# Nanobody mutations against archaeal ribosomal protein uL24

The target is archaeal large ribosomal subunit protein uL24: MVTSSQPRKQRKYRYNAPLHIKSKFMTANLSEDLKKKYSKRSARVIVGDVVKIMRGDHAGTEGKVREVDVKREHVTVEGVSVAKADGKEEARPIHPSNLMITKLNLEDEKRVASLERK

The starting nanobody, numbered sequentially rather than by an antibody scheme, is: EVQLVESGGGLVQTGGSLRLSCTASGSISDFEAMGWYRQVPGTQYELVAGIDDDGDTGYEDSVKGRFTISRDNAKNTLYLQMNSLKPEDTGMYYCAGVDSYTGGRSWGQGTQVTVSS

Predicted structure:
């Protein structure tokens, strides 16, 4: 059992999850009303948040976040899709920097506590 | 507001190394995460390396094993050691931080890295 003497830092290195780190960068600006309510400029985007697309082909469209792809740093938004060559609709991936959160999903009490922390 | 300033970019040949530095005007201990983004010409920004306030790191698959992110809280500086550089690593590299209190993302001005064949 030779691995028992490894430093704590090396044990963390073996368990490093790129998605854990990348998820911390998945933030979007809050709407003005939300900025005033929580005294924060942005928040991490999660499934169920309602967002407005701020730029690109779908700018001005508002919808609920359907999927968060941390590896690609993209989210998909309900009602925002592109037609494929076969006629099927495929959800359009959108980078969080192009989003504004207009309504927060507050089902998770830990998120609520984080948003209200001074 | 904390400002981030990158340095260490330049022209290097394939197989070479560069060390990027990012110095903050204030304390980087207030960031829950910091990282390096790059914009390769014709592409969107991508996070190539990140480090959180516990010291956990994460790397994009294309740079894993070649790039090492680290930080020195006493010097308010974030580093990216880039080894075995390839032409596809060419791009503008940006330092970024996510503020623990606001959740806002701070960006530097960028430093150009060019890898010649």
């Amino acid at each position: 059992m030779v691995t028992s003497s490894q430093p704590r830092k090396q044990r963390k290195y073996r368990y490093n999850a790129p998605l854990h780190i990348k998820s911390k960068f998945m933030t979007a600006n809050l709407s003005e009303d939300l900025k005033k309510k929580y005294s924060k400029r942005s928040a991490r985007v999660i499934v169920g948040d309602v967002v407005k697309i701020m730029r690109g082909d779908h700018a001005g469209t508002e919808g609920k976040v359907r999927e968060v792809d941390v590896k690609r740093e993209h989210v998909t938004v309900e009602g925002v899709s592109v037609a494929k060559a076969d006629g099927k609709e495929e959800a359009r991936p959108i980078h969080p920097s192009n989003l504004m959160i207009t309504k927060l999903n507050l089902e998770d009490e830990k998120r609520v506590a984080s948003l209200e922390r001074k | 507001e904390v400002q981030l300033v990158e340095s260490g970019g330049g022209l290097v040949q394939t197989g070479g190394s560069l060390r990027l530095s990012c110095t903050a005007s204030g304390s980087i201990s207030d960031f829950e995460a910091m990282g390096w983004y790059r914009q390769v010409p014709g592409t969107q920004y991508e996070l190539v390396a990140g480090i959180d306030d516990d010291g956990d790191t994460g790397y994009e698959d294309s740079v894993k094993g070649r790039f090492t992110i680290s930080r020195d809280n006493a010097k308010n500086t974030l580093y990216l050691q880039m080894n075995s550089l390839k032409p596809e690593d060419t791009g503008m590299y940006y330092c970024a931080g996510v503020d623990s209190y606001t959740g806002g993302r701070s960006w530097g001005q960028g430093t150009q890295v060019t890898v010649s064949s």

All structures and binding effects here are computed, not measured.

## The binder's three loops

Is Glu32Asp + Ile51Pro, in the binder's CDR1 and CDR2, harmful or helpful to a starting design with no reliable pose on the target? Neither; it is predicted to be roughly neutral. The variant is equally hard to place, and the starting design remains the template, the best so far on which each step builds.

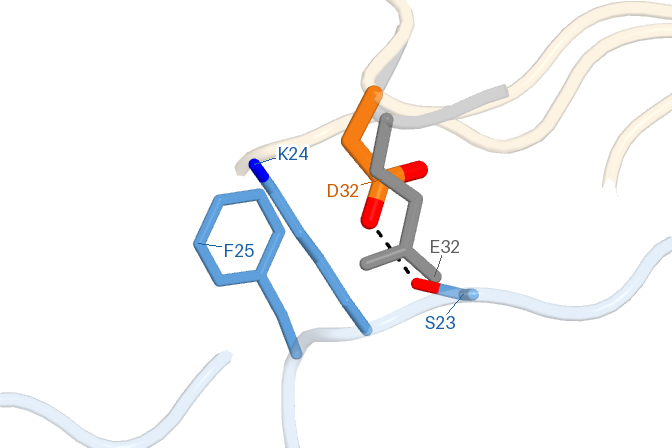
Glu32Asp near target Lys24, with the old binder overlaid on the new pose, the old side chain gray, the new one orange and the target blue. In every panel, a dashed line is a polar contact in that particular model; a bond that most other predictions lack is treated as absent in the text.

Is Gly35Glu + Val98Ile, in CDR1 and CDR3 of that same unplaced binder, an upgrade? No, it is a predicted downgrade and is dropped. There is still no dependable pose, so contacts cannot explain the loss.

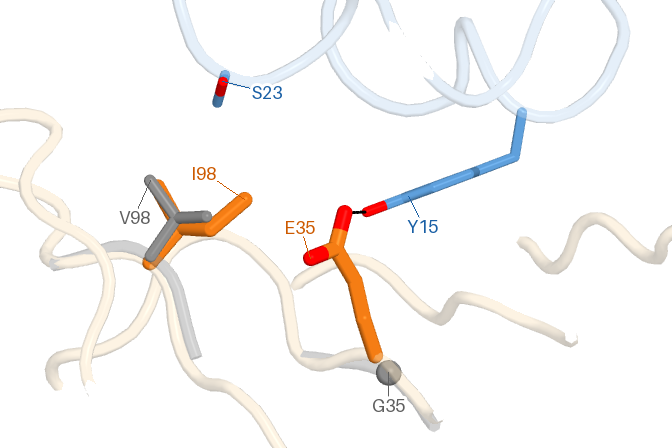
Gly35Glu + Val98Ile with target Tyr15 and Ser23, the old binder overlaid on the new pose.

True or false: Gly103Leu, at a CDR3 position with no established contact, would boost affinity. True, predicted affinity goes up, and this becomes the template. A credible pose emerges, with the leucine resting against target Ser42. It probably supplies packing surface that glycine lacks, and may also stiffen the loop.

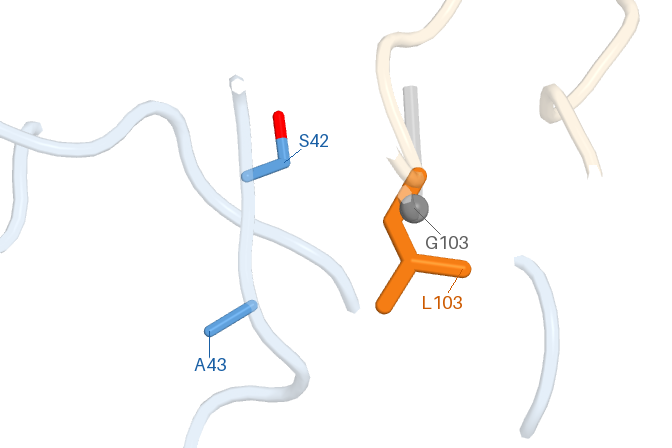
Gly103Leu beside target Ser42 and Ala43.

Binder Thr57 in CDR2 grazes target Ala17 and Ile21. In CDR3, Thr102 packs against target Arg41 and forms backbone hydrogen bonds with it and Ser42, both of which Gly104 brushes. Does Thr57Tyr + Thr102Tyr + Gly104Leu damage the interface? Yes, binding likely suffers, and the template stands. The pose shifts, Tyr102 lacks those bonds, Leu104 finds no steady partner, and Tyr57 only grazes Ala17. Binder Tyr101 also loses target Lys40 and Lys118. The added bulk may disrupt the backbone pairing.

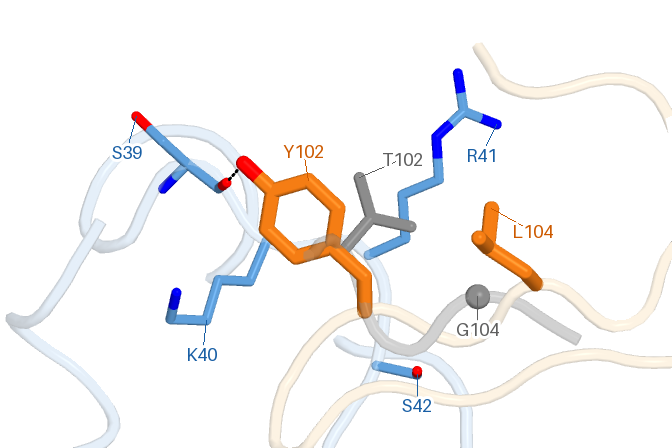
Thr102Tyr + Gly104Leu beside target residues Ser39 to Ser42.

## The target's helical face and neighboring loop

Binder Ala33 in CDR1 lies against target Lys24 and Phe25, while Thr57 skims target Ala17 and Ile21. Does Ala33Val + Thr57Ile confer improved recognition? Yes, modelled recognition improves, and both mutations are kept. Each residue retains its partners. Slightly larger nonpolar side chains may fit this hydrophobic helical surface better, though neither can be credited separately.

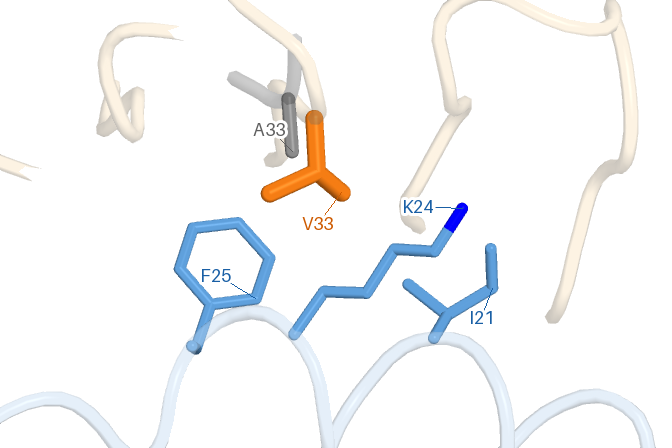
Ala33Val with target Ile21, Lys24 and Phe25.

Would Met34Ile, at a CDR1 residue that hardly reaches target Phe25, be a step backward? No, the prediction is more like standing still, so methionine stays. Isoleucine makes the same faint contact, probably because this side chain usually points into the nanobody's core.

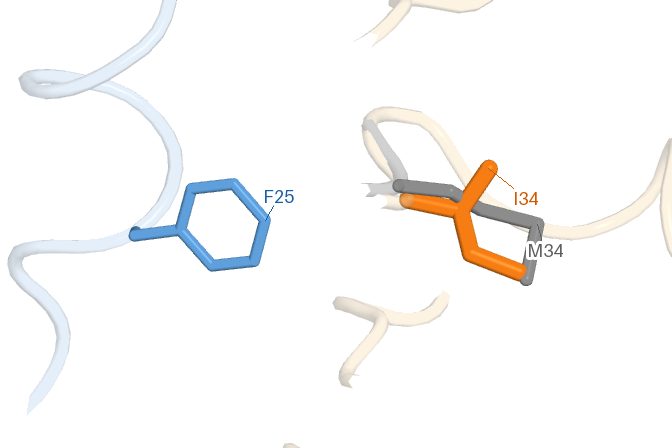
Met34Ile near target Phe25.

Binder Gly35 and Gly97 lightly touch target Phe25, and Asp53 lightly touches target Lys24. Is Gly35Ser + Asp53Lys + Gly97Asp harmful or helpful to the complex? It is predicted to be very harmful and is discarded. No reliable pose remains. Lys53 might repel Lys24, and Asp97 might bring a charge too near the aromatic ring, but the effects cannot be separated.

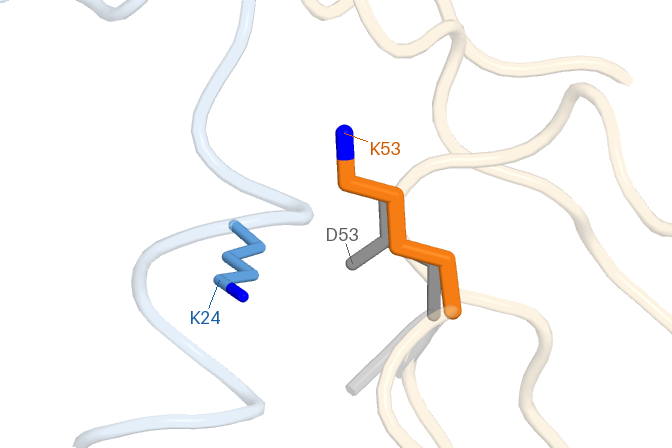
Asp53Lys near target Lys24, with the variant overlaid on the earlier pose.

Binder Thr102 packs against target Arg41 and pairs its backbone with Arg41 and Ser42. Is Thr102Asp an upgrade over the template? Yes, it is a computed upgrade and is carried forward. Aspartate preserves those contacts and adds packing against target Lys40. Its negative charge plausibly suits this basic loop, although no salt bridge appears.

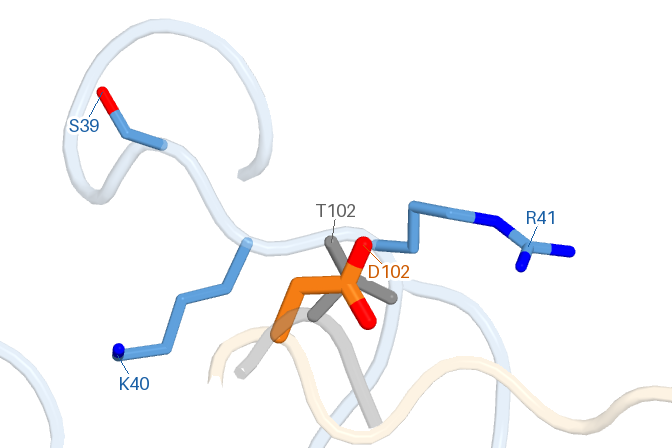
Thr102Asp beside target Ser39, Lys40 and Arg41.

## CDR2 and the target's helical residues

Binder Asp56 skims target Tyr13, His20 and Ile21, Gly97 skims target Phe25, and Ser100 has no steady partner. True or false: Asp56Ile + Gly97Ala + Ser100Lys would boost affinity. True, modelled affinity rises, and all three join the template. Ile56 packs against His20, Ala97 still only skims Phe25, and Lys100 remains free. Binder Leu47 and Ala96 gain packing on target Ile21 and Phe25, respectively. Closer nonpolar contact is a likely explanation, but no single mutation is shown to cause it.

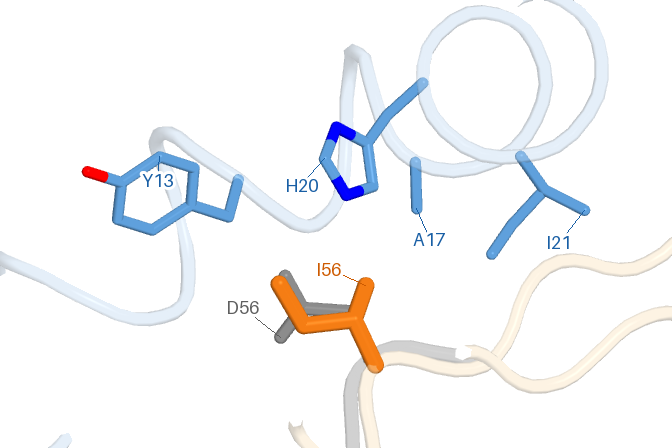
Asp56Ile with target Tyr13, Ala17, His20 and Ile21.

Binder Asp52 hydrogen-bonds to target His20, packs against Ile21 and Lys24, and forms a salt bridge with that lysine. Does Asp52Thr damage the interface? No, binding likely holds, though the template is unchanged. Threonine keeps only the Lys24 packing, and binder Asp53 loses its own salt bridge to Lys24. These polar links may be worth little because water competes for the same groups.

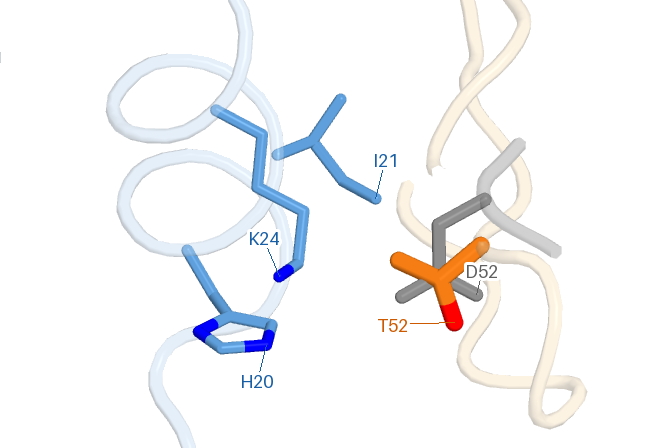
Asp52Thr with target His20, Ile21 and Lys24.

Binder Met34 brushes target Phe25, Ile51 brushes target Ile21, and Asp52 has the contacts just described. Does Met34Ile + Ile51Thr + Asp52Thr improve recognition? Yes, predicted recognition improves, and this becomes the template. The contacts do not explain why: all three new residues touch the target only faintly, binder Val33 stops packing on Ile21, and the salt bridge from binder Asp53 to Lys24 disappears. The mutations at 34 and 52 are each neutral alone, which points to Thr51 or to the combination.

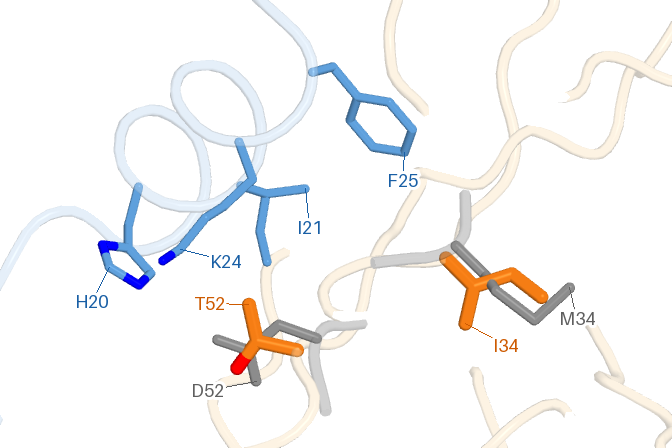
Met34Ile + Asp52Thr with target His20, Ile21, Lys24 and Phe25.

## The target's strand and helical face

Binder Glu32 forms a salt bridge with target Arg44. Asp102 packs on target Lys40 and Arg41 and pairs backbones with Arg41 and Ser42, while Leu103 packs on Ser42 and Ala43. Would Glu32Asp + Asp102Tyr + Leu103Thr be a step backward? Yes, predicted binding worsens greatly, and the mutations are dropped. Asp32 bridges to target Lys24 instead, and binder Thr52 gains packing there. Tyr102 and Thr103 make backbone hydrogen bonds to Arg41 and Ser42, respectively, but the packing at both positions is gone, as is the salt bridge from binder Glu1 to Arg41. The weaker CDR3 grip probably contributes.

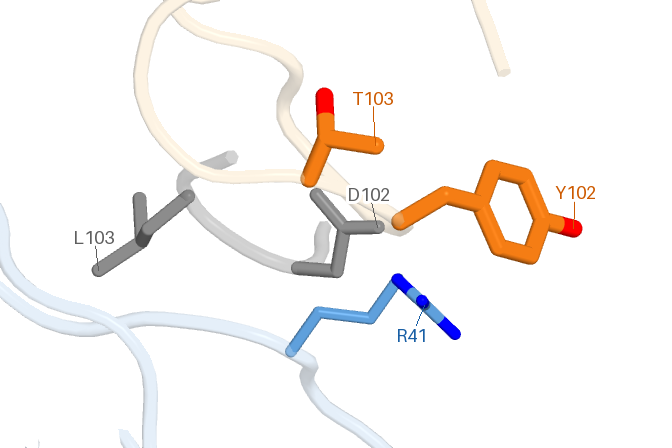
Asp102Tyr + Leu103Thr near target Arg41, with the old binder overlaid on the new pose.

Binder Val33 rests against target Lys24 and Phe25, and Gly50 in CDR2 just reaches target Ile21. Is Val33Ile + Gly50Thr harmful or helpful? It is very harmful in the model and is not kept. Both new residues pack on Ile21, as do binder Thr52 and Ile56, and binder Glu32 bridges to Lys24. However, binder Leu47, Ile56 and Ala96 lose their packing on target Ile21, His20 and Phe25, respectively. Extra volume around Ile21 may spoil the surrounding fit.

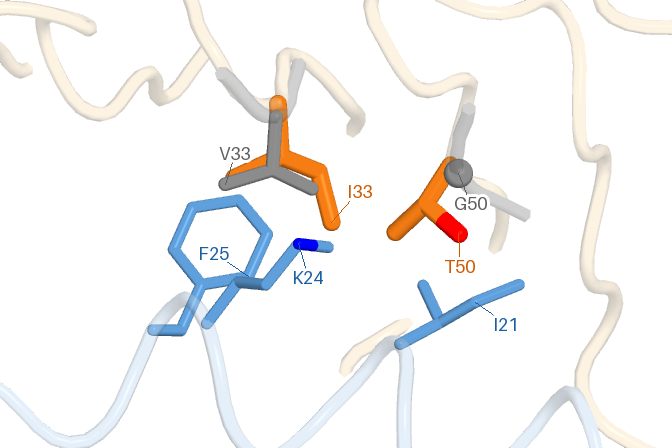
Val33Ile + Gly50Thr with target Ile21, Lys24 and Phe25.

Binder Gly50 and Gly58 graze target Ile21, the latter also Ala17 and Pro18, while Leu103 packs on target Ser42 and Ala43. Is Gly50Asp + Gly58Gln + Leu103Ile an upgrade? No, it is a steep predicted downgrade, so the template stays. The variant has no trustworthy pose. Polar side chains may fit poorly where glycines face the nonpolar helix, though the altered shape at 103 could also matter.

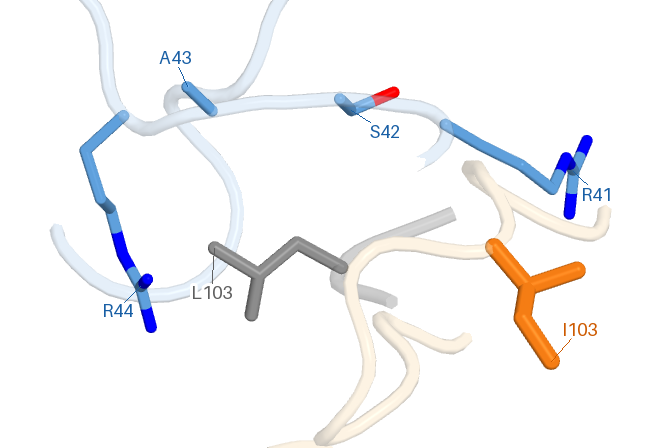
Leu103Ile near target residues Arg41 to Arg44, with the variant overlaid on the earlier pose.

Binder Tyr59 in CDR2 brushes target Pro18, while Asp102 and Leu103 hold the target from Lys40 to Ala43. True or false: Tyr59Asp + Asp102Asn + Leu103Ile would boost affinity. False; computed affinity falls sharply, and the variant is set aside. Asp59 hydrogen-bonds to target Asn16, and binder Glu32 and Glu60 gain salt bridges to target Lys24 and Lys22, respectively. Yet Asn102 retains only the backbone pairing with Arg41, and Ile103 merely skims target Thr27, Lys40 and Ser42. The new polar links apparently cannot make up for the loosened CDR3.

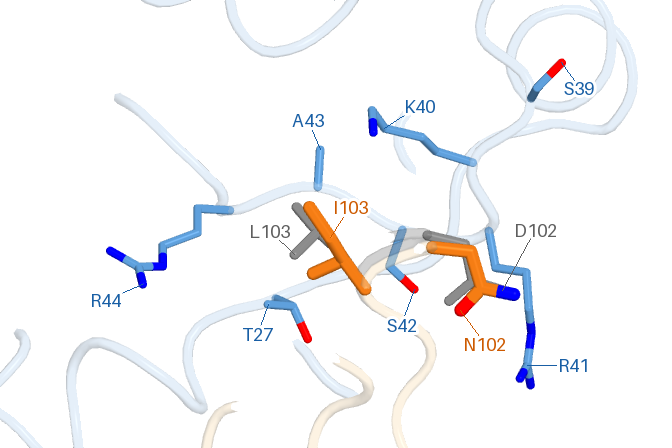
Asp102Asn + Leu103Ile with target Thr27 and residues Ser39 to Arg44.

## Around target Phe25

Binder Val33 packs on target Lys24 and Phe25, Ile57 grazes target Ala17, and Ala97 grazes Phe25. Does Val33Pro + Ile57Pro + Ala97His damage the interface? Yes, binding likely suffers badly, and none is adopted. Pro33 and His97 keep the same partners, but Pro57 has no steady contact and the pose moves. Binder Glu32 loses target Arg44, and Ile56 loses target His20. The prolines may distort the backbone, or histidine may be too large.

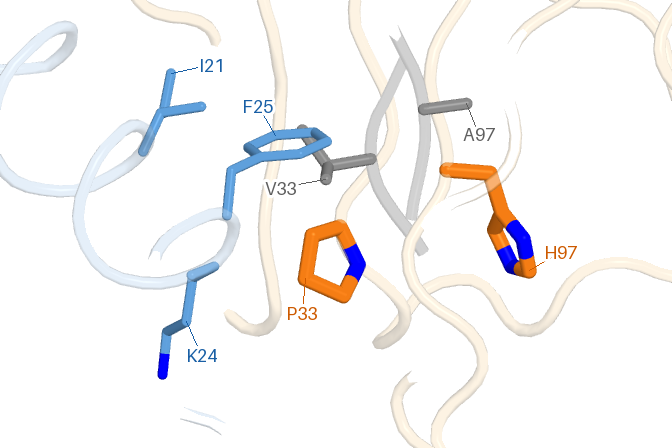
Val33Pro + Ala97His with target Ile21, Lys24 and Phe25.

Does Ala96Gly, at a CDR3 residue packed against target Phe25, confer improved recognition? No; predicted recognition is essentially unaffected, and alanine stays. Glycine only brushes the ring, suggesting that the lost methyl group contributes little.

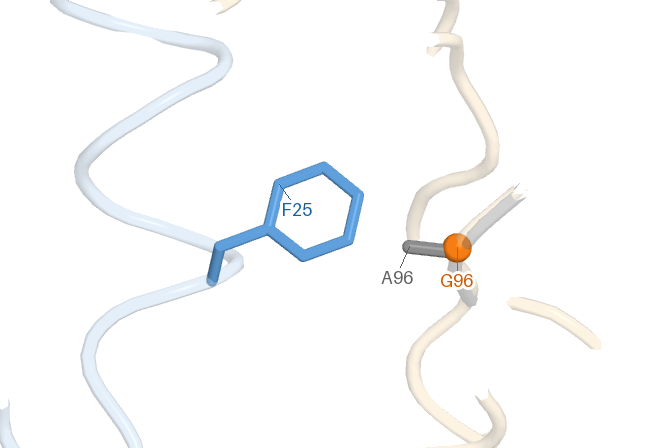
Ala96Gly beside target Phe25.

Would Val33Phe, where the binder meets target Lys24 and Phe25, be a step backward? Yes, modelled binding worsens greatly, and valine is retained. Phenylalanine keeps both partners and reaches target Ile21, but the pose shifts. Binder Thr52 and Ile56 gain packing on Ile21, and Arg105 on Phe25, while Glu32 loses target Arg44 and framework Tyr37 loses target Glu73. The ring seems too large to fit without displacing the binder.

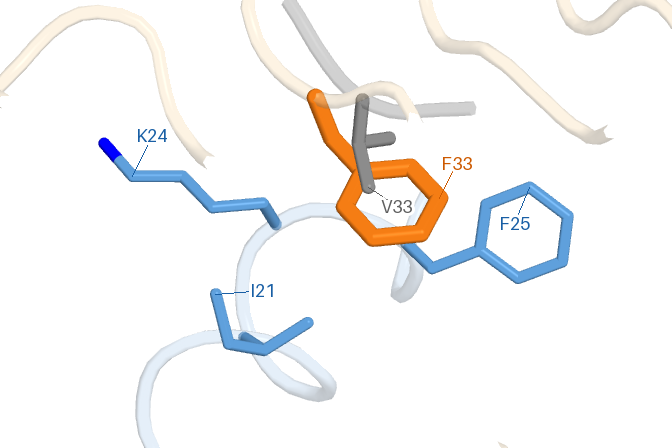
Val33Phe with target Ile21, Lys24 and Phe25.

Binder Val33 and Ala96 both pack on target Phe25, Val33 also on Lys24, and Asp102 holds the target from Lys40 to Ser42. Is Val33Trp + Ala96Met + Asp102Tyr harmful or helpful? It is predicted to be severely harmful and is rejected. No dependable pose survives. Crowding around Phe25 and the loss of the acid at 102 are both plausible causes.

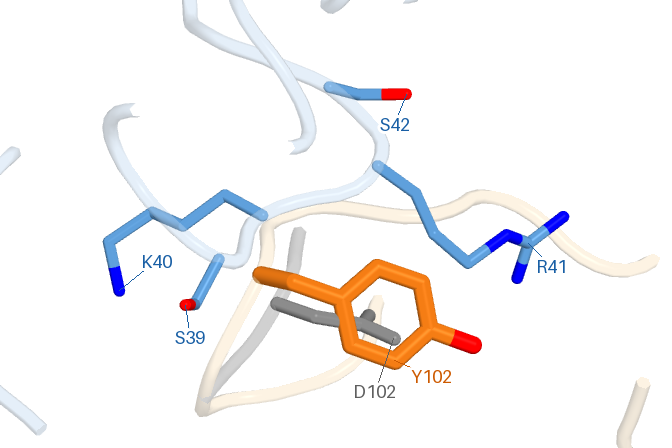
Asp102Tyr near target residues Ser39 to Ser42, with the variant overlaid on the earlier pose.

## What the predictions favor

The best design is the template completed by Met34Ile + Ile51Thr + Asp52Thr, with a confidently modelled interface and far better predicted binding than the start: EVQLVESGGGLVQTGGSLRLSCTASGSISDFEVIGWYRQVPGTQYELVAGTTDDGIIGYEDSVKGRFTISRDNAKNTLYLQMNSLKPEDTGMYYCAAVDKYDLGRSWGQGTQVTVSS

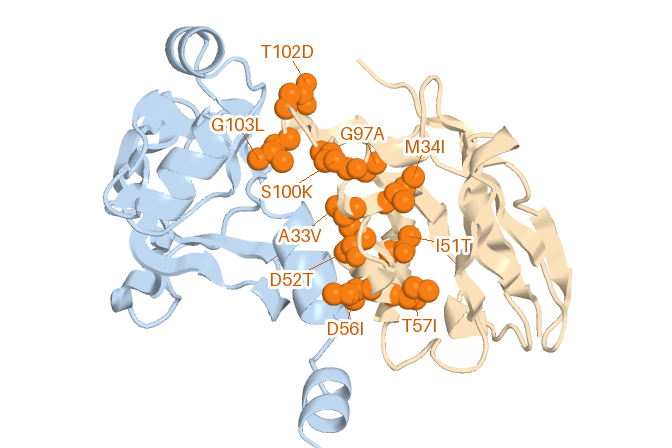
The final complex, with the target pale blue, the binder pale orange and side chains that differ from the start as orange spheres.

On the target's helical face, the predictions favor modest nonpolar side chains. Binder Val33, Tyr37, Ala96 and Val98 surround target Phe25, and binder Arg105 hydrogen-bonds to its backbone. Binder Leu47 covers target Ile21 and Lys22, and Ile56 meets target His20.

Along the target's basic loop and adjoining strand, they favor backbone pairing supported by aspartate at binder position 102 and leucine at 103, each an improvement on its own. Binder Tyr101 adds a backbone hydrogen bond to target Lys40. Binder Glu1 and Glu32 form salt bridges with target Arg41 and Arg44, respectively, and Tyr37 hydrogen-bonds to target Glu73.

The clearest thing to avoid is a large aromatic residue at binder position 33. Tyrosine at 102, replacements for Leu103, and side chains at Gly35 or Gly50 also accompany predicted losses, though only in combinations. The salt bridges to target Lys24 appear dispensable, and the predictions favor preserving the helical fit and CDR3 pairing over adding polar contacts elsewhere.